Side-chain replacements in a minibinder against a ketosteroid isomerase-related protein

The starting design is a 64-residue minibinder that rests its first and fourth helices and its C-terminal tail against the target, a ketosteroid isomerase-related protein from Pontibacter. All structures and effects here are computed predictions, judged at the binding interface, rather than measurements.

Target sequence: MTDETCQRQIIEAYIQAYNTFDVAGMVKDMHPDVVFENISDGMTNLKIQGISGFRTQAEQATEFFQEREQRIKSITFQDSVAEVEIDYEGTVAFELPNGMQAGDKVSMEGKSIFHFSGDKIIRLQDIS

Starting design: MPESEYVKFLRALARELYDNPDVLHRELGTDEDDEFTEEEILEILRNAPPEQIMRIFFRLAVWF

This is the structural model for those sequences.
């Protein structure tokens, strides 16, 4: 089935939920068997199997930031996969060992690859 | 800079590693058969180089 309009709406809702610390919103359109992967420098650094594990990790991650924002730069659709180019900004909630203070901002660019099974996210890969 | 705020950060990070053993062993170079409590992980993190701590933080906290 997969409709680009439906996929775009799901992606935008996920990112809006991320930006507002709404973990329930982040998992709203996830398949129960979703797989999440965090990839950097060509290596999978973290892999989570299942919506419950993802929800737990997402809840834990909220404590590290006072504010966070993913901004969509572009989305490329092919079949049931969407590649999203993202600008990230975050305001850290803690003193960090590199000398940053709580309230300082970090920025980076990344890519999120959403894989759909029907109207559910079945795989999400965050690449930075 | 209060050390209590930094210790809070390390405790949060230790909890993340405790819940993600594959990441723990990869990032800290430990034997995959080793088991650690959160407090043991915290002590390891207290003695780790700053660049290692920052790498773990960006990998575990940013994209969730």
């Amino acid at each position: 089935m997969t409709d680009e309009t439906c996929q775009r709406q799901i992606i935008e809702a996920y990112i809006q939920a991320y930006n507002t610390f709404d973990v329930a919103g982040m998992v709203k359109d996830m398949h129960p068997d979703v797989v999440f992967e965090n990839i950097s420098d060509g290596m999978t650094n973290l892999k989570i199997q299942g919506i419950s594990g993802f929800r737990t990790q997402a809840e834990q991650a909220t404590e590290f930031f006072q504010e966070r924002e993913q901004r969509i730069k572009s989305i490329t659709f092919q079949d049931s996969v969407a590649e999203v180019e993202i600008d990230y900004e975050g305001t850290v909630a803690f003193e960090l060992p590199n000398g940053m203070q709580a309230g300082d901002k970090v920025s980076m660019e990344g890519k999120s690859i959403f894989h759909f099974s029907g109207d559910k996210i079945i795989r999400l890969q965050d690449i930075s | 800079m209060p050390e209590s705020e930094y210790v809070k950060f390390l405790r949060a990070l230790a909890r993340e590693l405790y819940d993600n053993p594959d990441v723990l062993h990869r990032e800290l170079g430990t034997d995959e058969d080793d088991e650690f409590t959160e407090e043991e992980i915290l002590e390891i993190l207290r003695n780790a180089p700053p660049e290692q701590i920052m790498r773990i933080f960006f990998r575990l906290a940013v994209w969730f």

Binder helices 1 and 4 cover a nonpolar patch formed by target Phe64, Phe94, Leu96 and Pro97, and helix 1 also meets a polar edge of target Gln57, Gln60 and Glu63. The tail lies among the target's strands and helices. Each candidate is made from, and compared with, the incumbent, the best design so far.

1. Note: changing binder aspartate 19 to asparagine is expected to leave the complex about as strong. In helix 1, the aspartate hydrogen-bonds to target Gln60, which the asparagine only grazes. Neither that bond nor the charge seems essential, and the incumbent stays.

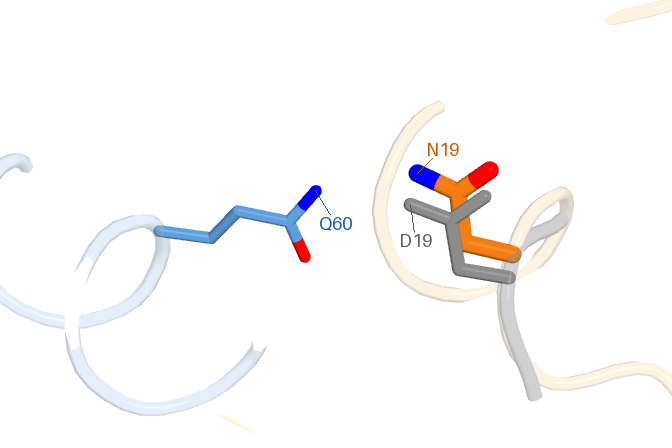
Aspartate 19 to asparagine beside target Gln60, with the old side chain gray, the new one orange and target residues blue. Only one of the repeated predictions is pictured each time, with dashes for its possible hydrogen bonds; the discussion ignores those that don't recur across predictions.

2. With methionine 1 changed to lysine, the binder is expected to bind about as tightly. Methionine leans on target Glu95, while lysine finds no lasting partner. This contact at the chain's end probably contributes little, and methionine is retained.

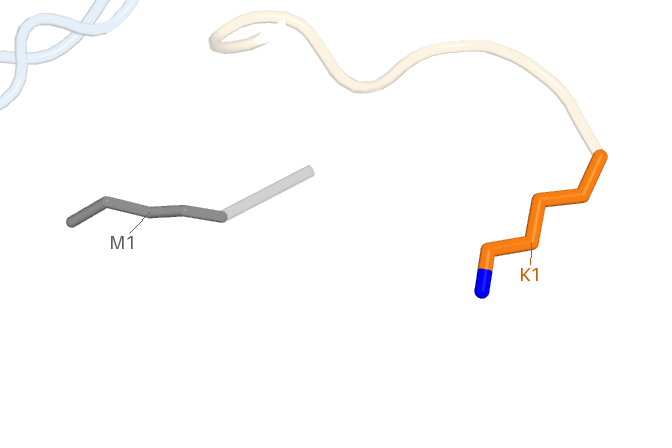
Methionine 1 to lysine, with the old binder laid onto the new pose and no target residue near enough to draw.

3. What replacing binder glutamate 5 with phenylalanine produces is weaker predicted binding. The glutamate, in helix 1, skims target Phe94, and the ring merely brushes target Ala93, Phe94 and Glu95. These contacts do not explain the loss, though an exposed nonpolar ring may be costly.

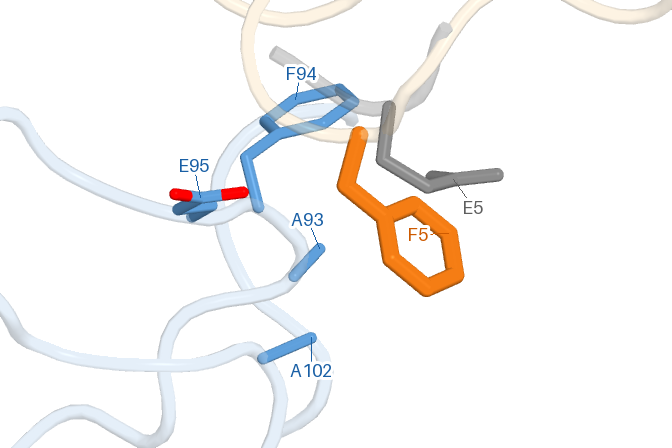
Glutamate 5 to phenylalanine near target Ala93, Phe94 and Glu95.

4. Note: changing binder arginine 59 to isoleucine is expected to strengthen the complex greatly. This helix 4 position loses a hydrogen bond to target Ser40 but keeps its backbone bond to target Asn38 and its contact with target Asn45, which gains a hydrogen bond from binder Arg55. A compact nonpolar side chain may fit against these strands better than a long, charged one. This candidate becomes the incumbent.

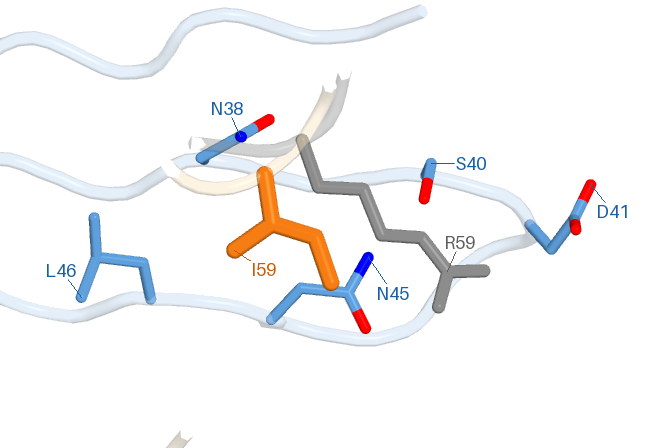
Arginine 59 to isoleucine among target Asn38, Ser40 and Asn45.

5. With phenylalanine 9 changed to isoleucine, the binder is expected to bind far less tightly. From helix 1, the ring spans target Phe64, Phe94, Leu96 and Pro97. Isoleucine misses the proline, and binder Lys8 loses target Phe94. Nonpolar character alone seems insufficient without the ring's breadth.

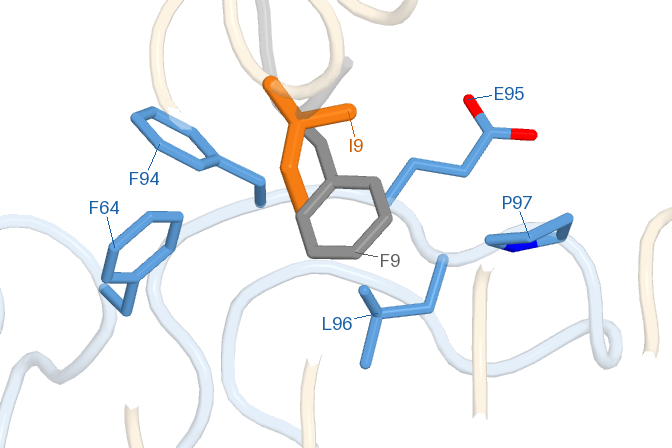
Phenylalanine 9 to isoleucine against target Phe64, Phe94, Leu96 and Pro97.

6. What replacing binder phenylalanine 58 with histidine produces is essentially unaltered predicted binding. Both rings reach from helix 4 to target Met108, and histidine turns a contact with target Ser128 into a hydrogen bond. The site apparently tolerates a polar ring, but the incumbent stays.

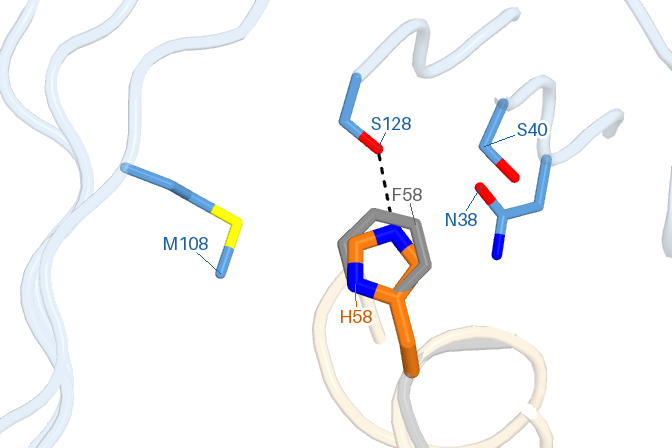
Phenylalanine 58 to histidine beside target Met108 and Ser128.

7. Note: changing binder phenylalanine 9 to arginine is expected to weaken the complex greatly. Of the ring's partners, only target Phe94 remains, and the salt bridge from binder Arg15 to target Glu63 also disappears. Like isoleucine, arginine covers less of the nonpolar patch, and its charge probably adds a penalty.

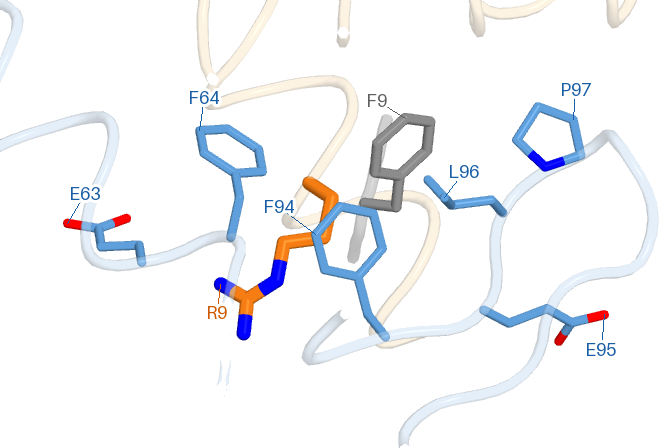
Phenylalanine 9 to arginine near target Glu63, Phe64, Phe94 and Pro97.

8. With methionine 54 changed to serine and tryptophan 63 to leucine, the binder is expected to bind far less tightly. In helix 4, methionine covers target Leu96, Pro97 and Asn98, whereas serine scarcely reaches the proline. In the tail, leucine keeps tryptophan's contact with target Asp126 but loses target Gln70 and Gly110. Either loss of bulk could be responsible.

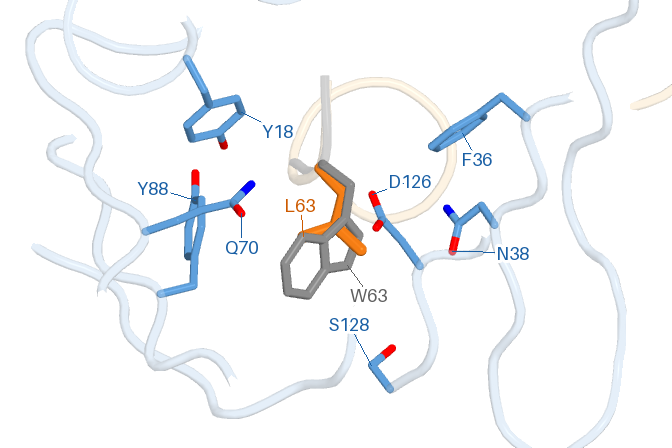
Tryptophan 63 to leucine among target Gln70, Tyr88 and Asp126.

9. What replacing binder valine 62 with isoleucine produces is much the same predicted binding. This tail residue keeps its backbone hydrogen bond to target Tyr18 and its contact with target Tyr88, while trading target Met108 for Phe65. Either branched nonpolar side chain seems adequate, and valine stays.

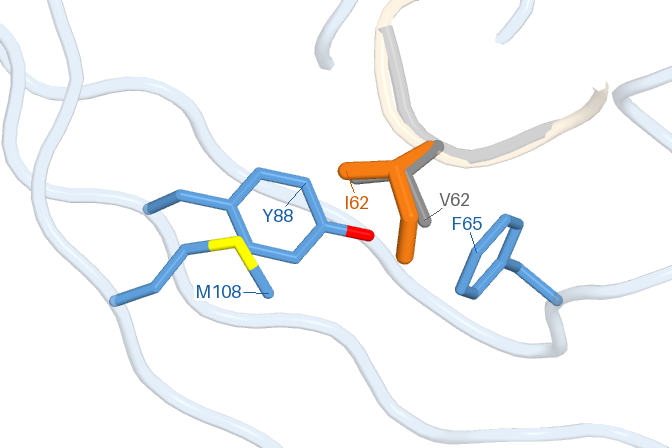
Valine 62 to isoleucine beside target Phe65, Tyr88 and Met108.

10. Note: changing binder valine 62 to serine is expected to weaken the complex. The backbone adds a hydrogen bond to target Tyr88, but the side chain no longer nestles against that ring or target Met108. The extra bond apparently cannot repay the lost nonpolar contact.

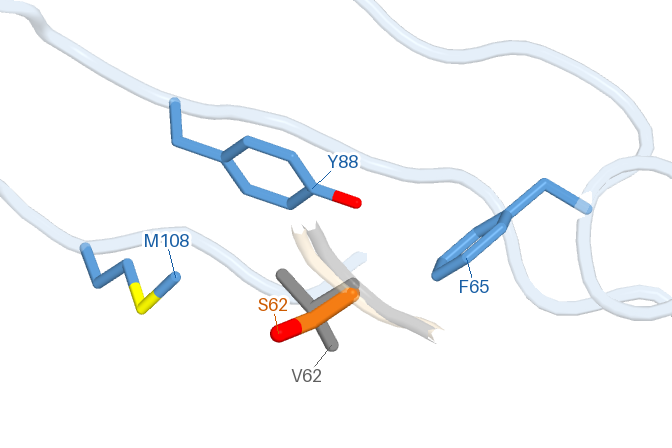
Valine 62 to serine beside target Phe65, Tyr88 and Met108.

11. With isoleucine 59 changed to serine and valine 62 to alanine, the binder is expected to bind far less tightly. Serine preserves the contacts with target Asn38 and Asn45, although binder Arg55 loses its bond to the latter. Alanine gives up valine's packing against target Tyr88 and Met108. Both positions shed nonpolar surface, and their shares of the loss cannot be separated.

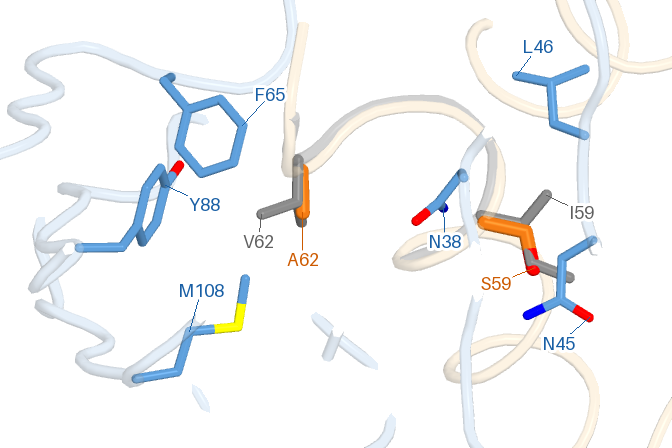
Isoleucine 59 to serine and valine 62 to alanine, with target Asn38, Asn45, Tyr88 and Met108.

12. What replacing binder alanine 12 with aspartate produces is weaker predicted binding. In helix 1, alanine sits against target Glu63 and Phe64. Aspartate still touches the ring but brings a negative charge close to the glutamate, so repulsion is a likely cause. Binder Phe9 also loses target Pro97.

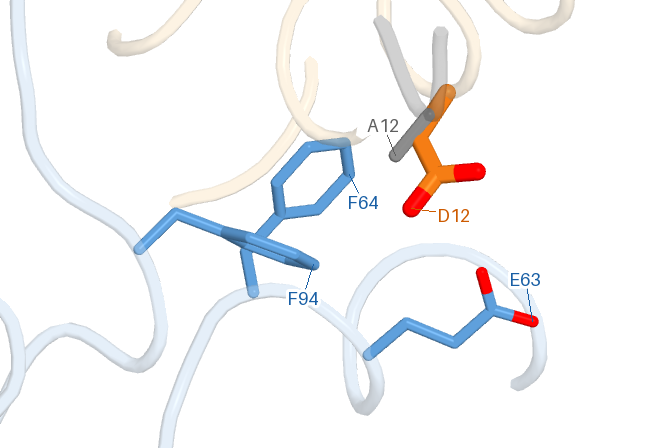
Alanine 12 to aspartate near target Glu63 and Phe64.

13. Note: changing binder isoleucine 59 to leucine and phenylalanine 64 to methionine is expected to leave the complex about as strong. Leucine reproduces isoleucine's contacts. At the tail's tip, methionine stays in the pocket of target Phe36, Phe54, Gln57 and Ala58, but loses target Leu46, Ile48 and a backbone bond to Arg68. Both nonpolar swaps may be tolerated, or their effects may cancel. The incumbent stays.

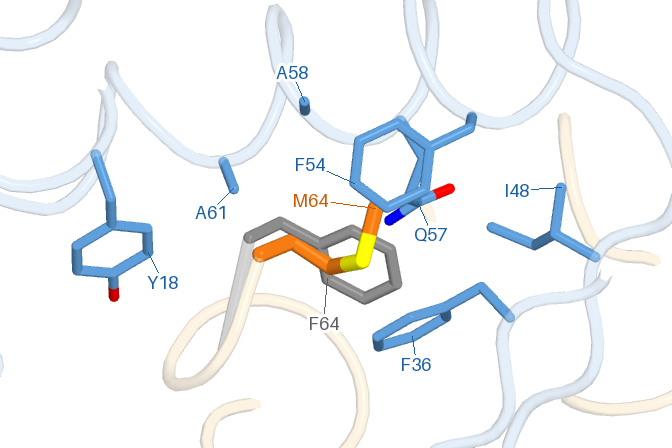
Binder phenylalanine 64 to methionine among target Phe36, Phe54, Gln57 and Ala58.

14. With alanine 12 changed to aspartate and arginine 55 to methionine, the binder is expected to bind less tightly. Aspartate again approaches target Glu63, while methionine, in helix 4, forfeits arginine's hydrogen bond to target Asn45. Since the aspartate is unfavorable alone, the methionine's effect is unclear.

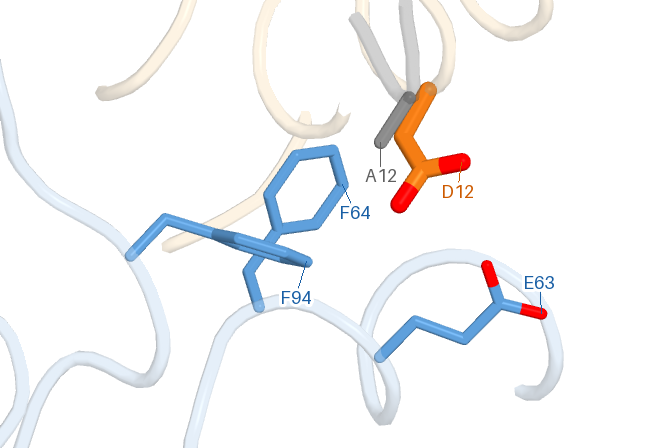
Alanine 12 to aspartate with target Glu63, Phe64 and Phe94.

15. What replacing binder phenylalanine 64 with isoleucine produces is tighter predicted binding. Like methionine, isoleucine occupies the pocket without reaching target Leu46 or Ile48, but it keeps the backbone bond to target Arg68. The backbone bond to target Tyr18 passes from binder Val62 to Trp63, and binder Phe58 gains one to target Asn38. A smaller, branched side chain may let the tail settle better. This candidate becomes the incumbent.

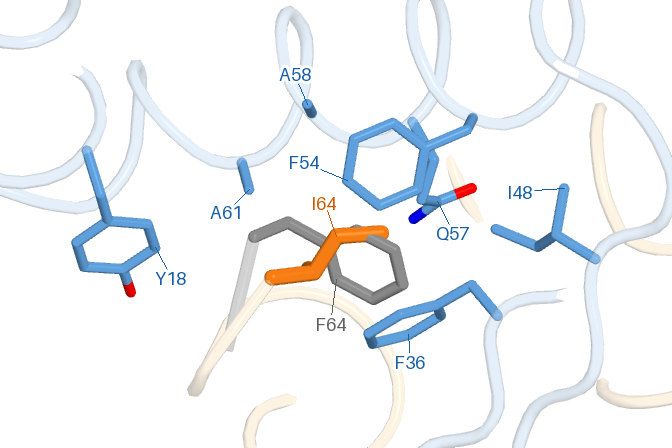
Binder phenylalanine 64 to isoleucine among target Tyr18, Phe36, Phe54 and Ala58.

16. Note: changing binder glutamate 5 to leucine and glutamate 16 to aspartate is expected to weaken the complex greatly. Leucine now lies against target Phe64, Ala93 and Phe94. Further along helix 1, aspartate keeps the hydrogen bond to target Gln57 but loses target Gln60 and Phe64. The binder shifts, and its Tyr6, Lys8 and Phe9 lose contacts with the target loop. That displacement may outweigh the new packing, though neither replacement can be singled out.

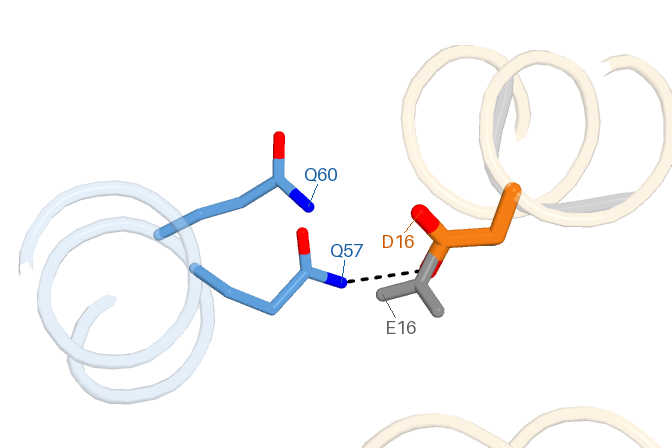
Glutamate 16 to aspartate near target Gln57 and Gln60, with the old binder laid onto the new pose.

17. With glutamate 16 changed to serine and isoleucine 56 to alanine, the binder is expected to bind more tightly. Serine gives up glutamate's packing against target Gln60 and Phe64 but hydrogen-bonds to target Gln60 as well as Gln57. Binder position 56, in helix 4, has no persistent target contact before or after. The hydroxyl may suit the glutamines, but an indirect effect of alanine is also possible. Both replacements are kept.

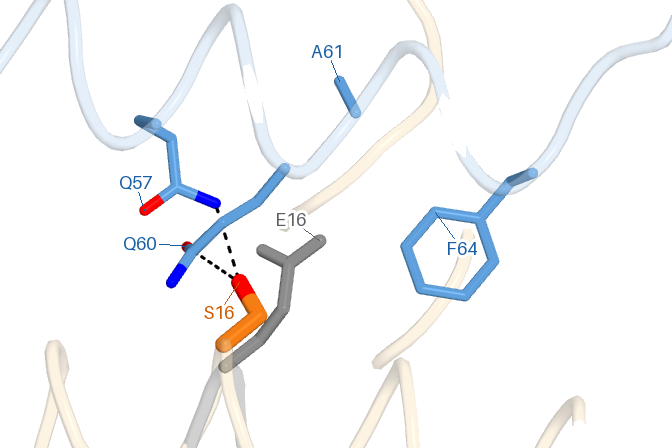
Glutamate 16 to serine beside target Gln57, Gln60 and Phe64.

The best design overall carries Ser16, Ala56, Ile59 and Ile64. Its interface is confidently modelled, and it is predicted to bind far more tightly than the starting design.

Final design: MPESEYVKFLRALARSLYDNPDVLHRELGTDEDDEFTEEEILEILRNAPPEQIMRAFFILAVWI

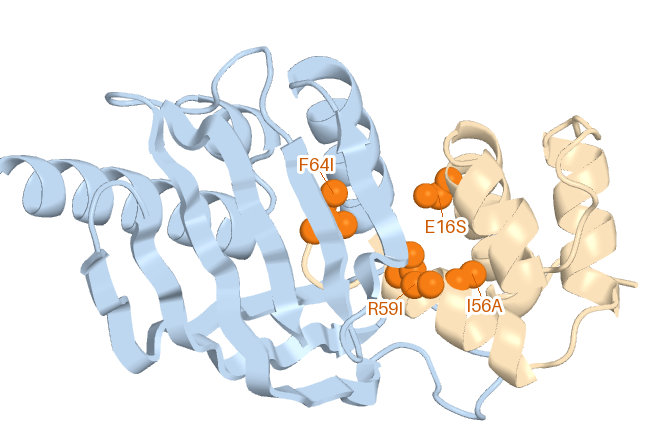
The whole final complex, with the target pale blue, the binder pale orange and side chains that differ from the start as orange spheres.

On the target's nonpolar patch, the predictions favor a broad aromatic ring at binder position 9, accompanied by binder Met54 and Phe57. Along the target's strands, they favor isoleucine or possibly leucine at binder position 59, and valine or isoleucine at 62. Isoleucine is preferred to phenylalanine at 64. Binder Met54 and Trp63 appear worth keeping, although they are tested only together.

At the polar edge, the predictions favor alanine over aspartate at binder position 12, and serine at 16 when paired with alanine at 56. Positions 1, 19 and 58 tolerate the replacements tried. The changes to avoid are an acid beside target Glu63, a smaller or charged side chain at binder position 9, very small residues at 62 and, more tentatively, nonpolar bulk at 5.